We start with a nanobody lying across the strands and neighbouring loops of its target, a response regulator receiver protein from Syntrophobacteraceae.

Target: MEAEIPCNVFVVDDDASIRKALKRLLRANGYHVVTFDCAEAFLHSDCVRVGACLVLDIRLPGISGLDLYDRLVSLNVFNPVIFMTAHDSPQWLAEAARACAVAYLRKPFDQQQLLDAIHLACGRRQASNGGSAPKE

Starting nanobody: QVQLQESGGGLVQPGGSLRLSCAASGSLYRNDWMGWYRQTPGNQRELVATIYPGGRTVYADSLKGRFTISRENAENTVYLQMNSLKPEDTAIYYCKYSAIDIEDGLLEYWGQGTQVTVSS

Predicted starting complex, target first:
Amino acid sequence: MEAEIPCNVFVVDDDASIRKALKRLLRANGYHVVTFDCAEAFLHSDCVRVGACLVLDIRLPGISGLDLYDRLVSLNVFNPVIFMTAHDSPQWLAEAARACAVAYLRKPFDQQQLLDAIHLACGRRQASNGGSAPKE
Amino acid sequence: QVQLQESGGGLVQPGGSLRLSCAASGSLYRNDWMGWYRQTPGNQRELVATIYPGGRTVYADSLKGRFTISRENAENTVYLQMNSLKPEDTAIYYCKYSAIDIEDGLLEYWGQGTQVTVSS
């Protein structure tokens, strides 16, 4: 098994153009991707408890990306998270850091930044599978 | 395409037990999971139990530990052991097969259902 075999990636973003672009990018890079247009759709899906890397837009209608993360923690779901944002603010950056996010990407972001962050997040998941030796 | 074959339903007295099985066949996916749902007339299907990749299980809270889901990977068969059955457990039980595929994304397949009747 190749050490770089991708994990599942779940994307939550209310912008259909972003969901389409990310789905295309991530599938082309070998990831199993599912997208959601709001936090509530994700929370009610079968996917909530599936091991994955989460890519969450901070600003969502209804439940925000940060509120979604808090709810997942309360459900004992600890998938690694990458946040996306259109603007930086010191408040939400501090909240994202406390969430132990793998990364947060300022829109517009370079595609390679996202891919690198997802690769790192998939490594965290594989390492938690009971002590498999990391590959060099 | 995935085909699901459920079996094991039937009539049982309160306090009794049944074991449902669901065999998945066809073009199965490596990244998959299976579960059981149930439906009473006039209501939406509700989760009973799901077994996820890696063997982790989730149950509906209302079951109070009476049901156990398990999966035999060699035959791609999921089982639902139902103990201490109550009239409220009377429903059609549906097997669900879910998968995430790199090209097709999220895929969901449903069985035709098997009736469980607990006489009152």
């Amino acid at each position: 098994m190749e050490a770089e075999i991708p994990c599942n990636v779940f994307v939550v973003d209310d912008d259909a153009s972003i969901r389409k672009a990310l789905k295309r990018l991530l599938r082309a890079n070998g990831y199993h991707v599912v997208t959601f247009d709001c936090a509530e759709a994700f929370l009610h899906s079968d996917c909530v408890r599936v091991g994955a890397c989460l890519v969450l837009d901070i600003r969502l209608p209804g439940i925000s990306g940060l509120d979604l993360y808090d709810r997942l923690v309360s459900l004992n779901v600890f998938n690694p998270v990458i946040f996306m944002t259109a603007h930086d603010s010191p408040q939400w950056l501090a909240e994202a850091a406390r969430a132990c996010a793998v990364a947060y990407l300022r829109k517009p972001f370079d595609q390679q930044q996202l891919l690198d962050a997802i690769h790192l997040a998939c490594g965290r998941r594989q390492a938690s599978n009971g002590g498999s030796a990391p590959k060099e | 395409q995935v085909q699901l074959q459920e079996s094991g339903g039937g009539l049982v007295q309160p306090g009794g037990s049944l074991r449902l099985s669901c065999a998945a066949s066809g073009s199965l996916y490596r990244n998959d999971w299976m579960g059981w749902y149930r439906q009473t007339p006039g209501n939406q299907r509700e989760l009973v139990a799901t077994i996820y990749p890696g063997g982790r299980t989730v149950y509906a809270d209302s079951l109070k530990g009476r049901f156990t889901i398990s999966r035999e990977n060699a035959e791609n068969t999921v089982y639902l052991q139902m103990n201490s059955l109550k009239p409220e457990d009377t429903a059609i039980y549906y097997c669900k097969y879910s998968a995430i595929d790199i090209e097709d994304g999220l895929l969901e397949y449903w069985g035709q259902g098997t009736q469980v009747t607990v006489s009152s």

Every structure and outcome here is a model's prediction, with no experiment behind it. Residues are numbered sequentially along each chain, not by an antibody scheme.

The binder's Trp33, Lys96 and Ser98 make polar contacts with target Asp46, while its Tyr52, Arg56 and Val58 lean against target Arg49. Binder Ile100 rests on the strands, and Asn31 hydrogen-bonds to target Asn8. This design is our current lead.

## Candidate 1

We begin with Arg30Val/Ile100Ser/Leu106Val. In the current lead, Arg30 grazes target Met1, Ile100 covers target Asn8, Phe10, His32 and Val34, and Leu106 meets target Val34 and Cys47.

The candidate ranks far worse, with no reliable placement on the target. Shrinking two hydrophobic side chains probably sacrifices packing.

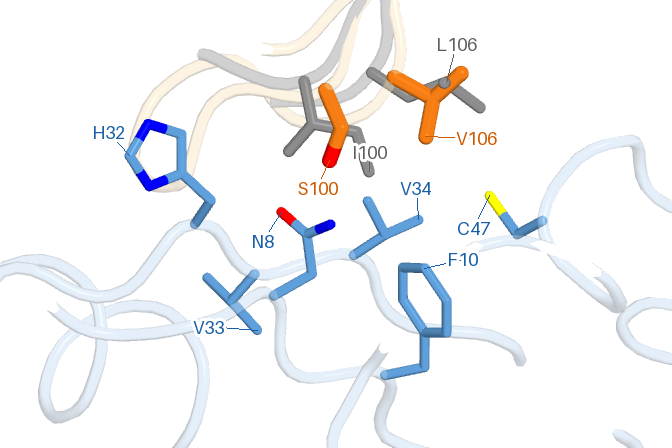
Ile100Ser/Leu106Val laid onto the earlier pose, with old side chains gray, new ones orange, and target residues, including Phe10, Val34 and Cys47, blue. In every panel, a dashed line is a polar contact in that particular model; the text counts only contacts that most of the models share.

## Candidate 2

Next comes Asn31Leu/Ile100Leu/Gly105Val. Asn31 bonds to target Asn8, Ile100 sits on the strands, and Gly105 brushes target Val33.

These swaps are expected to reduce affinity sharply, and no clear binding mode emerges. Leucine cannot replace asparagine's side-chain hydrogen bond, and it may fit differently from isoleucine.

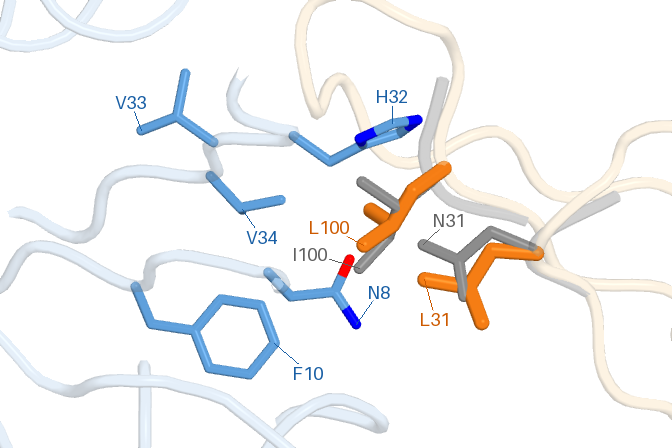
Asn31Leu/Ile100Leu laid onto the earlier pose, by target Asn8, Phe10 and His32.

## Candidate 3

Now consider Asp101His/Leu106Trp. Asp101 just reaches target His32, and Leu106 lies against target Val34 and Cys47.

The pair is predicted to destabilize the complex severely, leaving its geometry uncertain. Tryptophan may be too bulky here, though the histidine could also be responsible.

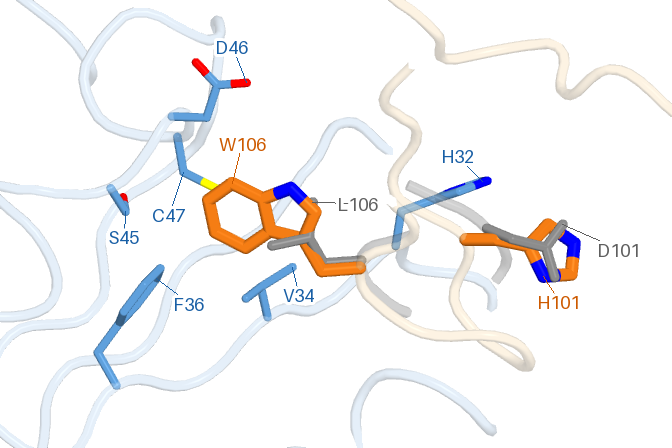
Asp101His/Leu106Trp laid onto the earlier pose, by target His32, Val34, Asp46 and Cys47.

## Candidate 4

Val58Asp/Ile100Val/Ile102Asn changes three hydrophobic residues. Val58 touches target Arg49, and Ile100 the strands. Ile102 rests on target Gly30 and His32, its backbone bonding to target Arg27 and His32.

This ranks far worse and cannot be placed with confidence. Reduced packing at binder positions 100 and 102 is a plausible cause.

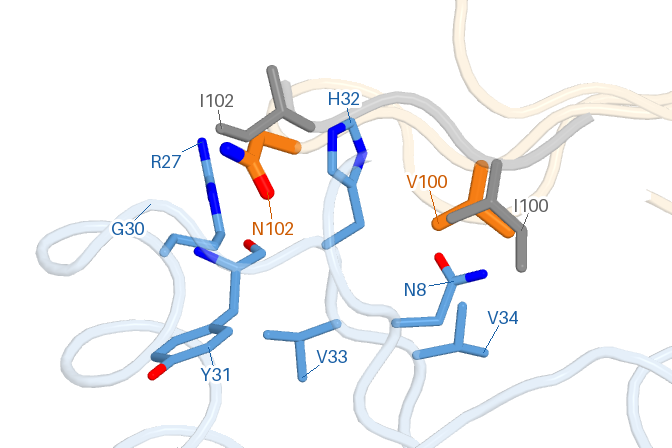
Ile100Val/Ile102Asn near target Asn8, Arg27, Gly30 and His32.

## Candidate 5

With Val58Asp/Leu106Tyr, we replace the valine beside target Arg49 and the leucine on target Val34 and Cys47.

The combination is expected to enhance affinity and becomes the current lead. Asp58 forms a salt bridge with target Arg49. Tyr106 keeps leucine's contacts and adds a hydrogen bond to target Asp46, which no longer has the like charge of binder Glu108 close by. Both swaps give a charged target residue a polar partner, so either may help. Candidate 4's trouble therefore probably lies in its isoleucine swaps.

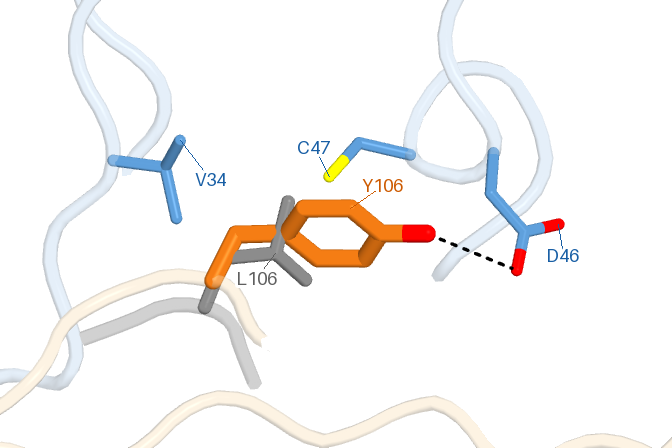
Leu106Tyr with target Val34, Asp46 and Cys47.

## Candidate 6

Take Tyr29Ser/Arg56Ile/Ile102Arg. Tyr29 has no lasting contact, while Arg56 lies against target Arg49 and bonds to its backbone. Ile102 touches target Arg27, Gly30 and His32.

This ranks better, and all three swaps carry forward. Arg102 keeps a backbone bond to target Arg27 and packing against Gly30 and His32; Ser29 and Ile56 make no persistent contact. Binder Trp33 now reaches target Cys47, and binder Tyr52 bonds to the backbone of target Asp46. Removing a positive charge beside target Arg49 may help, though no swap is isolated.

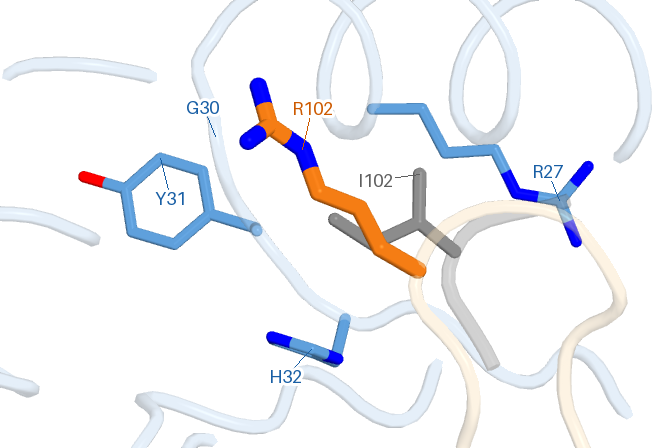
Ile102Arg with target Arg27, Gly30 and His32.

## Candidate 7

What about Tyr52His/Ser98Gly/Glu103Asp? Tyr52 and Ser98 both hydrogen-bond to target Asp46, and Tyr52 also covers target Arg49 and Val50. Glu103 skims target Arg27.

The swaps are predicted to destabilize the complex greatly, and no dependable pose remains. Glycine has no hydroxyl and histidine is shorter than tyrosine, so the network around target Asp46 probably suffers.

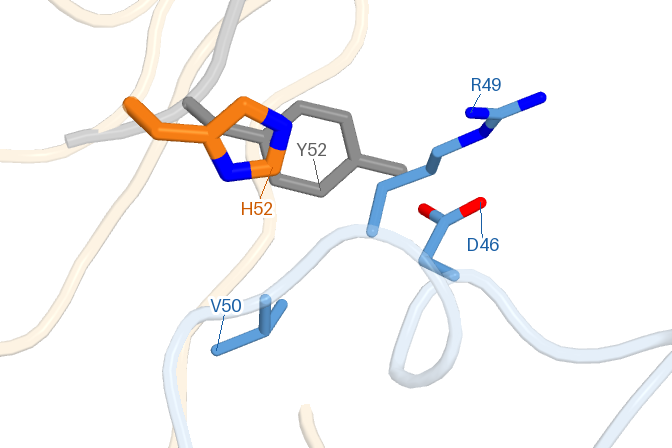
Tyr52His with target Asp46, Arg49 and Val50.

## Candidate 8

Asp58Asn/Ser98Arg/Asp104Asn shifts the binder's charge. Asp58 pairs with target Arg49, Ser98 bonds to target Asp46, and Asp104 grazes target Arg27.

The result ranks far worse, without a credible pose. Arginine near an aspartate sounds attractive, but it may not fit where serine does, and neutral Asn58 cannot form a salt bridge.

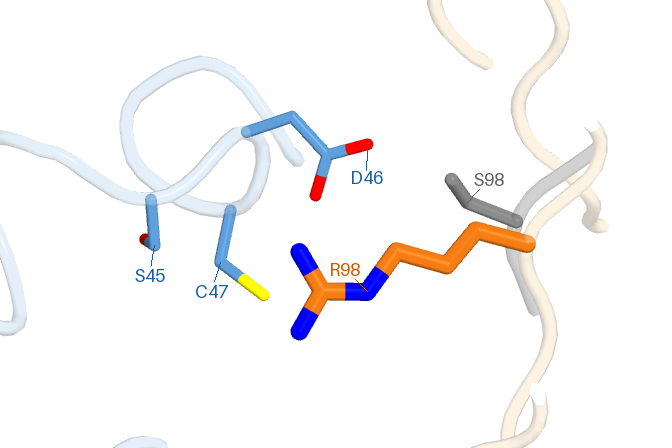
Ser98Arg laid onto the earlier pose, by target Ser45, Asp46 and Cys47.

## Candidate 9

We turn to Asn31Leu/Trp33Leu/Gly105Phe. Asn31 contacts target Pro6 and Asn8. Trp33 bonds to target Asp46 and lies against it, Cys47 and Val50. Gly105 brushes target Arg27 and Val33.

This set is expected to reduce affinity greatly, and the binder's position becomes uncertain. Likely costs include the lost hydrogen-bonding groups and tryptophan's broad ring.

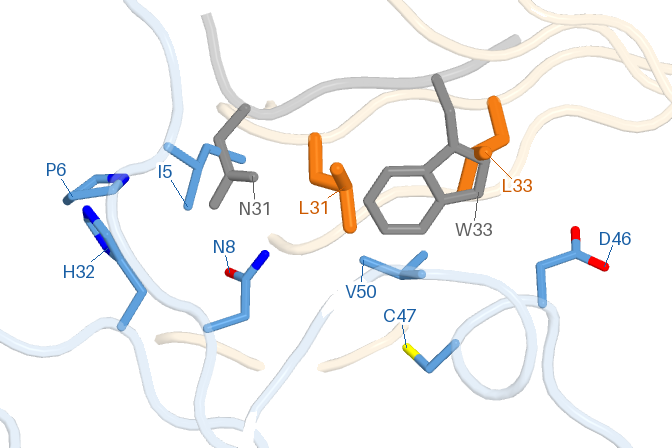
Asn31Leu/Trp33Leu with target Pro6, Asn8, Asp46 and Val50.

## Candidate 10

Here is Arg30Ser/Tyr106Leu. Arg30 only skims target Ala3, while Tyr106 contacts target Val34, Asp46 and Cys47.

It ranks worse than the current lead. Ser30 has no regular partner. Leu106 keeps target Val34 and Cys47 but loses Asp46, which again has binder Glu108 nearby. That points toward the tyrosine as the important loss.

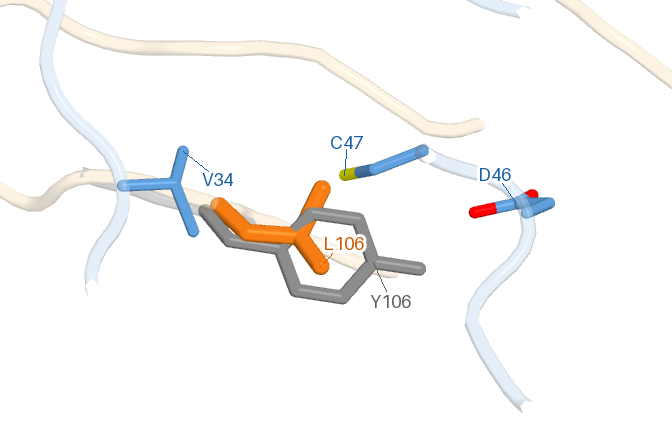
Tyr106Leu with target Val34, Asp46 and Cys47.

## Candidate 11

In Arg30Ser/Pro53Ala/Gly55Asp, Arg30 starts with that same glancing contact with target Ala3. Neither Pro53 nor Gly55 consistently touches the target.

The trio is predicted to stabilize the complex and joins the current lead. None of the new residues makes a lasting contact, and binder Arg102 loses its backbone bond to target Arg27, so the contacts don't explain the gain. Ser30 does appear tolerated, which further implicates Tyr106Leu in candidate 10.

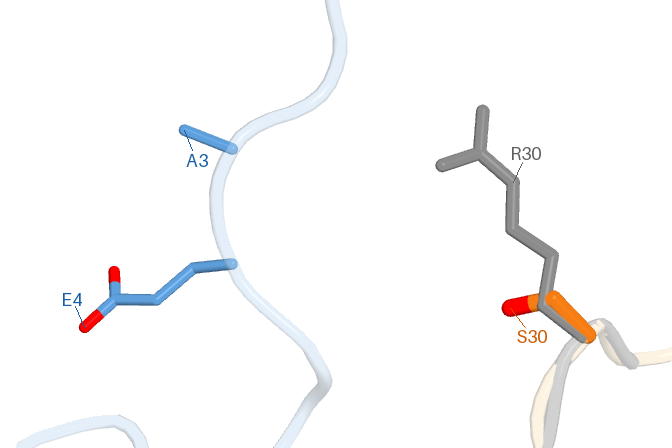
Arg30Ser with target Ala3 and Glu4.

## Candidate 12

Next is Asn31Leu/Arg102Gln/Gly105Ser. Asn31 bonds to target Asn8, Arg102 rests on target His32, and Gly105 grazes target Arg27 and Val33.

It ranks far worse, and the binder shifts. Leu31 only brushes target Asn8, and Ser105 target Lys23. Binder Gln102 and Asp104 engage target Arg27, and the backbone of binder Glu103 bonds to Lys23. Meanwhile, binder Trp33 and Tyr52 lose their hydrogen bonds to target Asp46, and Tyr52 leaves target Arg49. New contacts on the helix apparently cannot repay those losses.

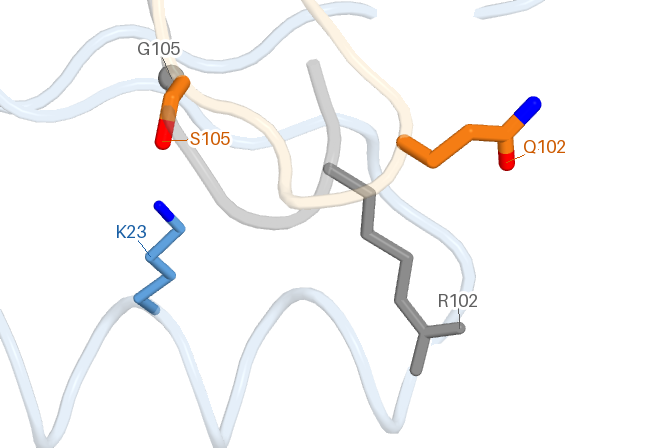
Arg102Gln/Gly105Ser with target Lys23, the old binder laid onto the new pose.

## Candidate 13

Now take Ser29Phe/Arg102Ile/Tyr106Leu. Ser29 has no regular partner, Arg102 touches target His32, and Tyr106 spans target Val34, Asp46 and Cys47.

These swaps are expected to reduce affinity substantially. Phe29 finds no lasting contact, and Ile102 sits on target Gly30 and His32. Target Asp46 loses its bond to the tyrosine and again faces binder Glu108, while binder Trp33 leaves target Cys47. Tyr106Leu probably contributes, but the drop exceeds candidate 10's, so the other swaps may matter too.

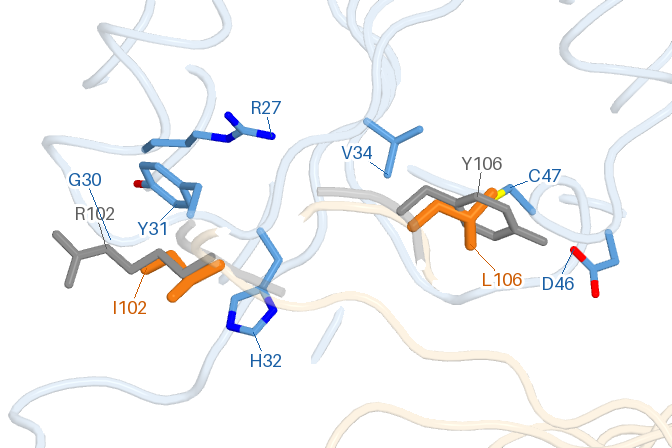
Arg102Ile/Tyr106Leu with target Gly30, His32, Val34 and Asp46.

## Candidate 14

Consider Asn31Leu/Glu103Tyr/Tyr106Trp. Asn31 and Tyr106 hydrogen-bond to target Asn8 and Asp46 respectively, and Glu103 just reaches target Arg27.

The set is predicted to destabilize the complex strongly, with no trustworthy pose. As in candidate 3, tryptophan may fit poorly, but Asn31Leu is another recurring suspect.

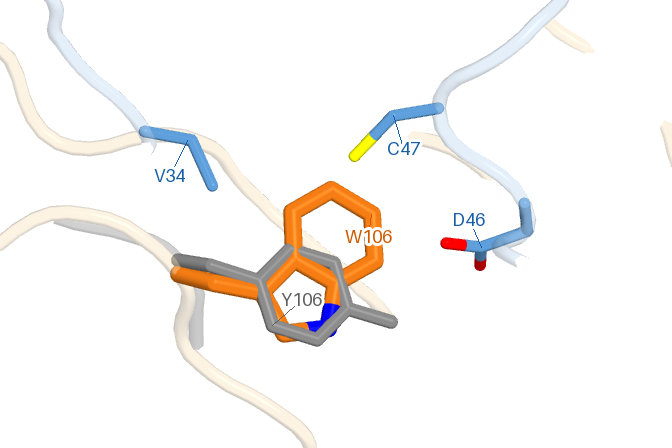
Tyr106Trp laid onto the earlier pose, by target Val34, Asp46 and Cys47.

## Candidate 15

Tyr52Leu/Ile56Leu/Ile100Leu introduces three leucines. Tyr52 contacts target Asp46, Arg49 and Val50, Ile56 has no consistent partner, and Ile100 covers the target's strands.

This ranks far worse, and its placement is unresolved. The missing tyrosine hydroxyl or the altered branching at binder position 100 could explain it.

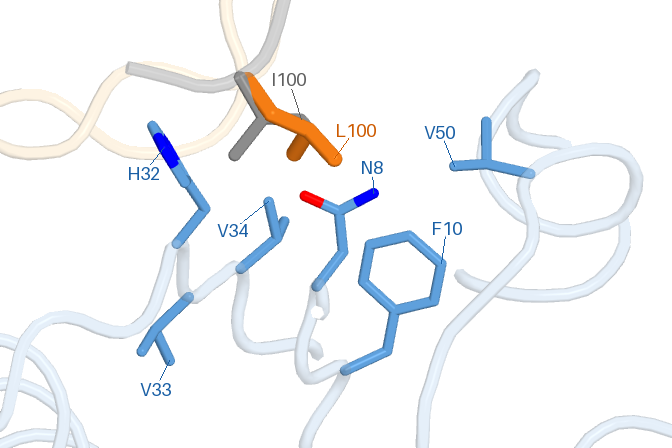
Ile100Leu with target Asn8, Phe10, His32 and Val34.

## What the predictions favor

Candidate 11 is the best overall and ranks far better than the start. It carries Tyr29Ser/Arg30Ser/Pro53Ala/Gly55Asp/Arg56Ile/Val58Asp/Ile102Arg/Leu106Tyr.

Its sequence: QVQLQESGGGLVQPGGSLRLSCAASGSLSSNDWMGWYRQTPGNQRELVATIYAGDITDYADSLKGRFTISRENAENTVYLQMNSLKPEDTAIYYCKYSAIDREDGYLEYWGQGTQVTVSS

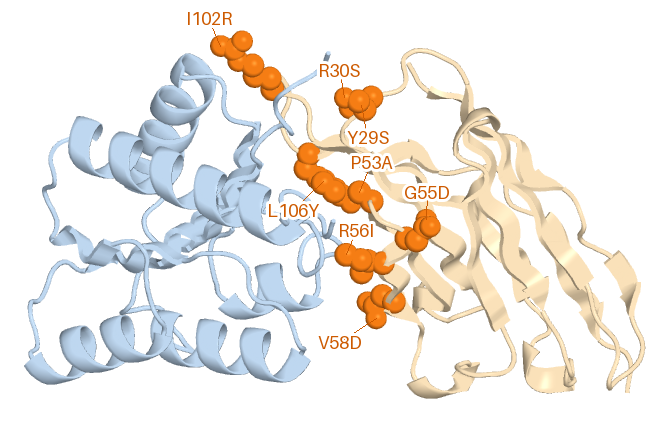
The final complex, with the target pale blue, the binder pale orange, and side chains that differ from the start as orange spheres.

So what does this target want? The predictions favor surrounding its Asp46 with polar partners: a salt bridge from binder Lys96 and hydrogen bonds from Trp33, Tyr52, Tyr106 and the small Ser98. Together, those aromatic rings also cover target Val34, Cys47, Arg49 and Val50. Beside target Arg49, the favored binder has an acid at position 58 and no positive charge at 56. On the strands, it keeps Asn31 for target Asn8 and hydrophobic Ile100 for packing, with Arg102 resting on target His32.

The predictions disfavor leucine at binder position 31, leucine or tryptophan at 106, serine, valine or even leucine at 100, and trading bonds to target Asp46 for contacts on the helix. Because every candidate combines swaps, these preferences remain inferences from recurring patterns.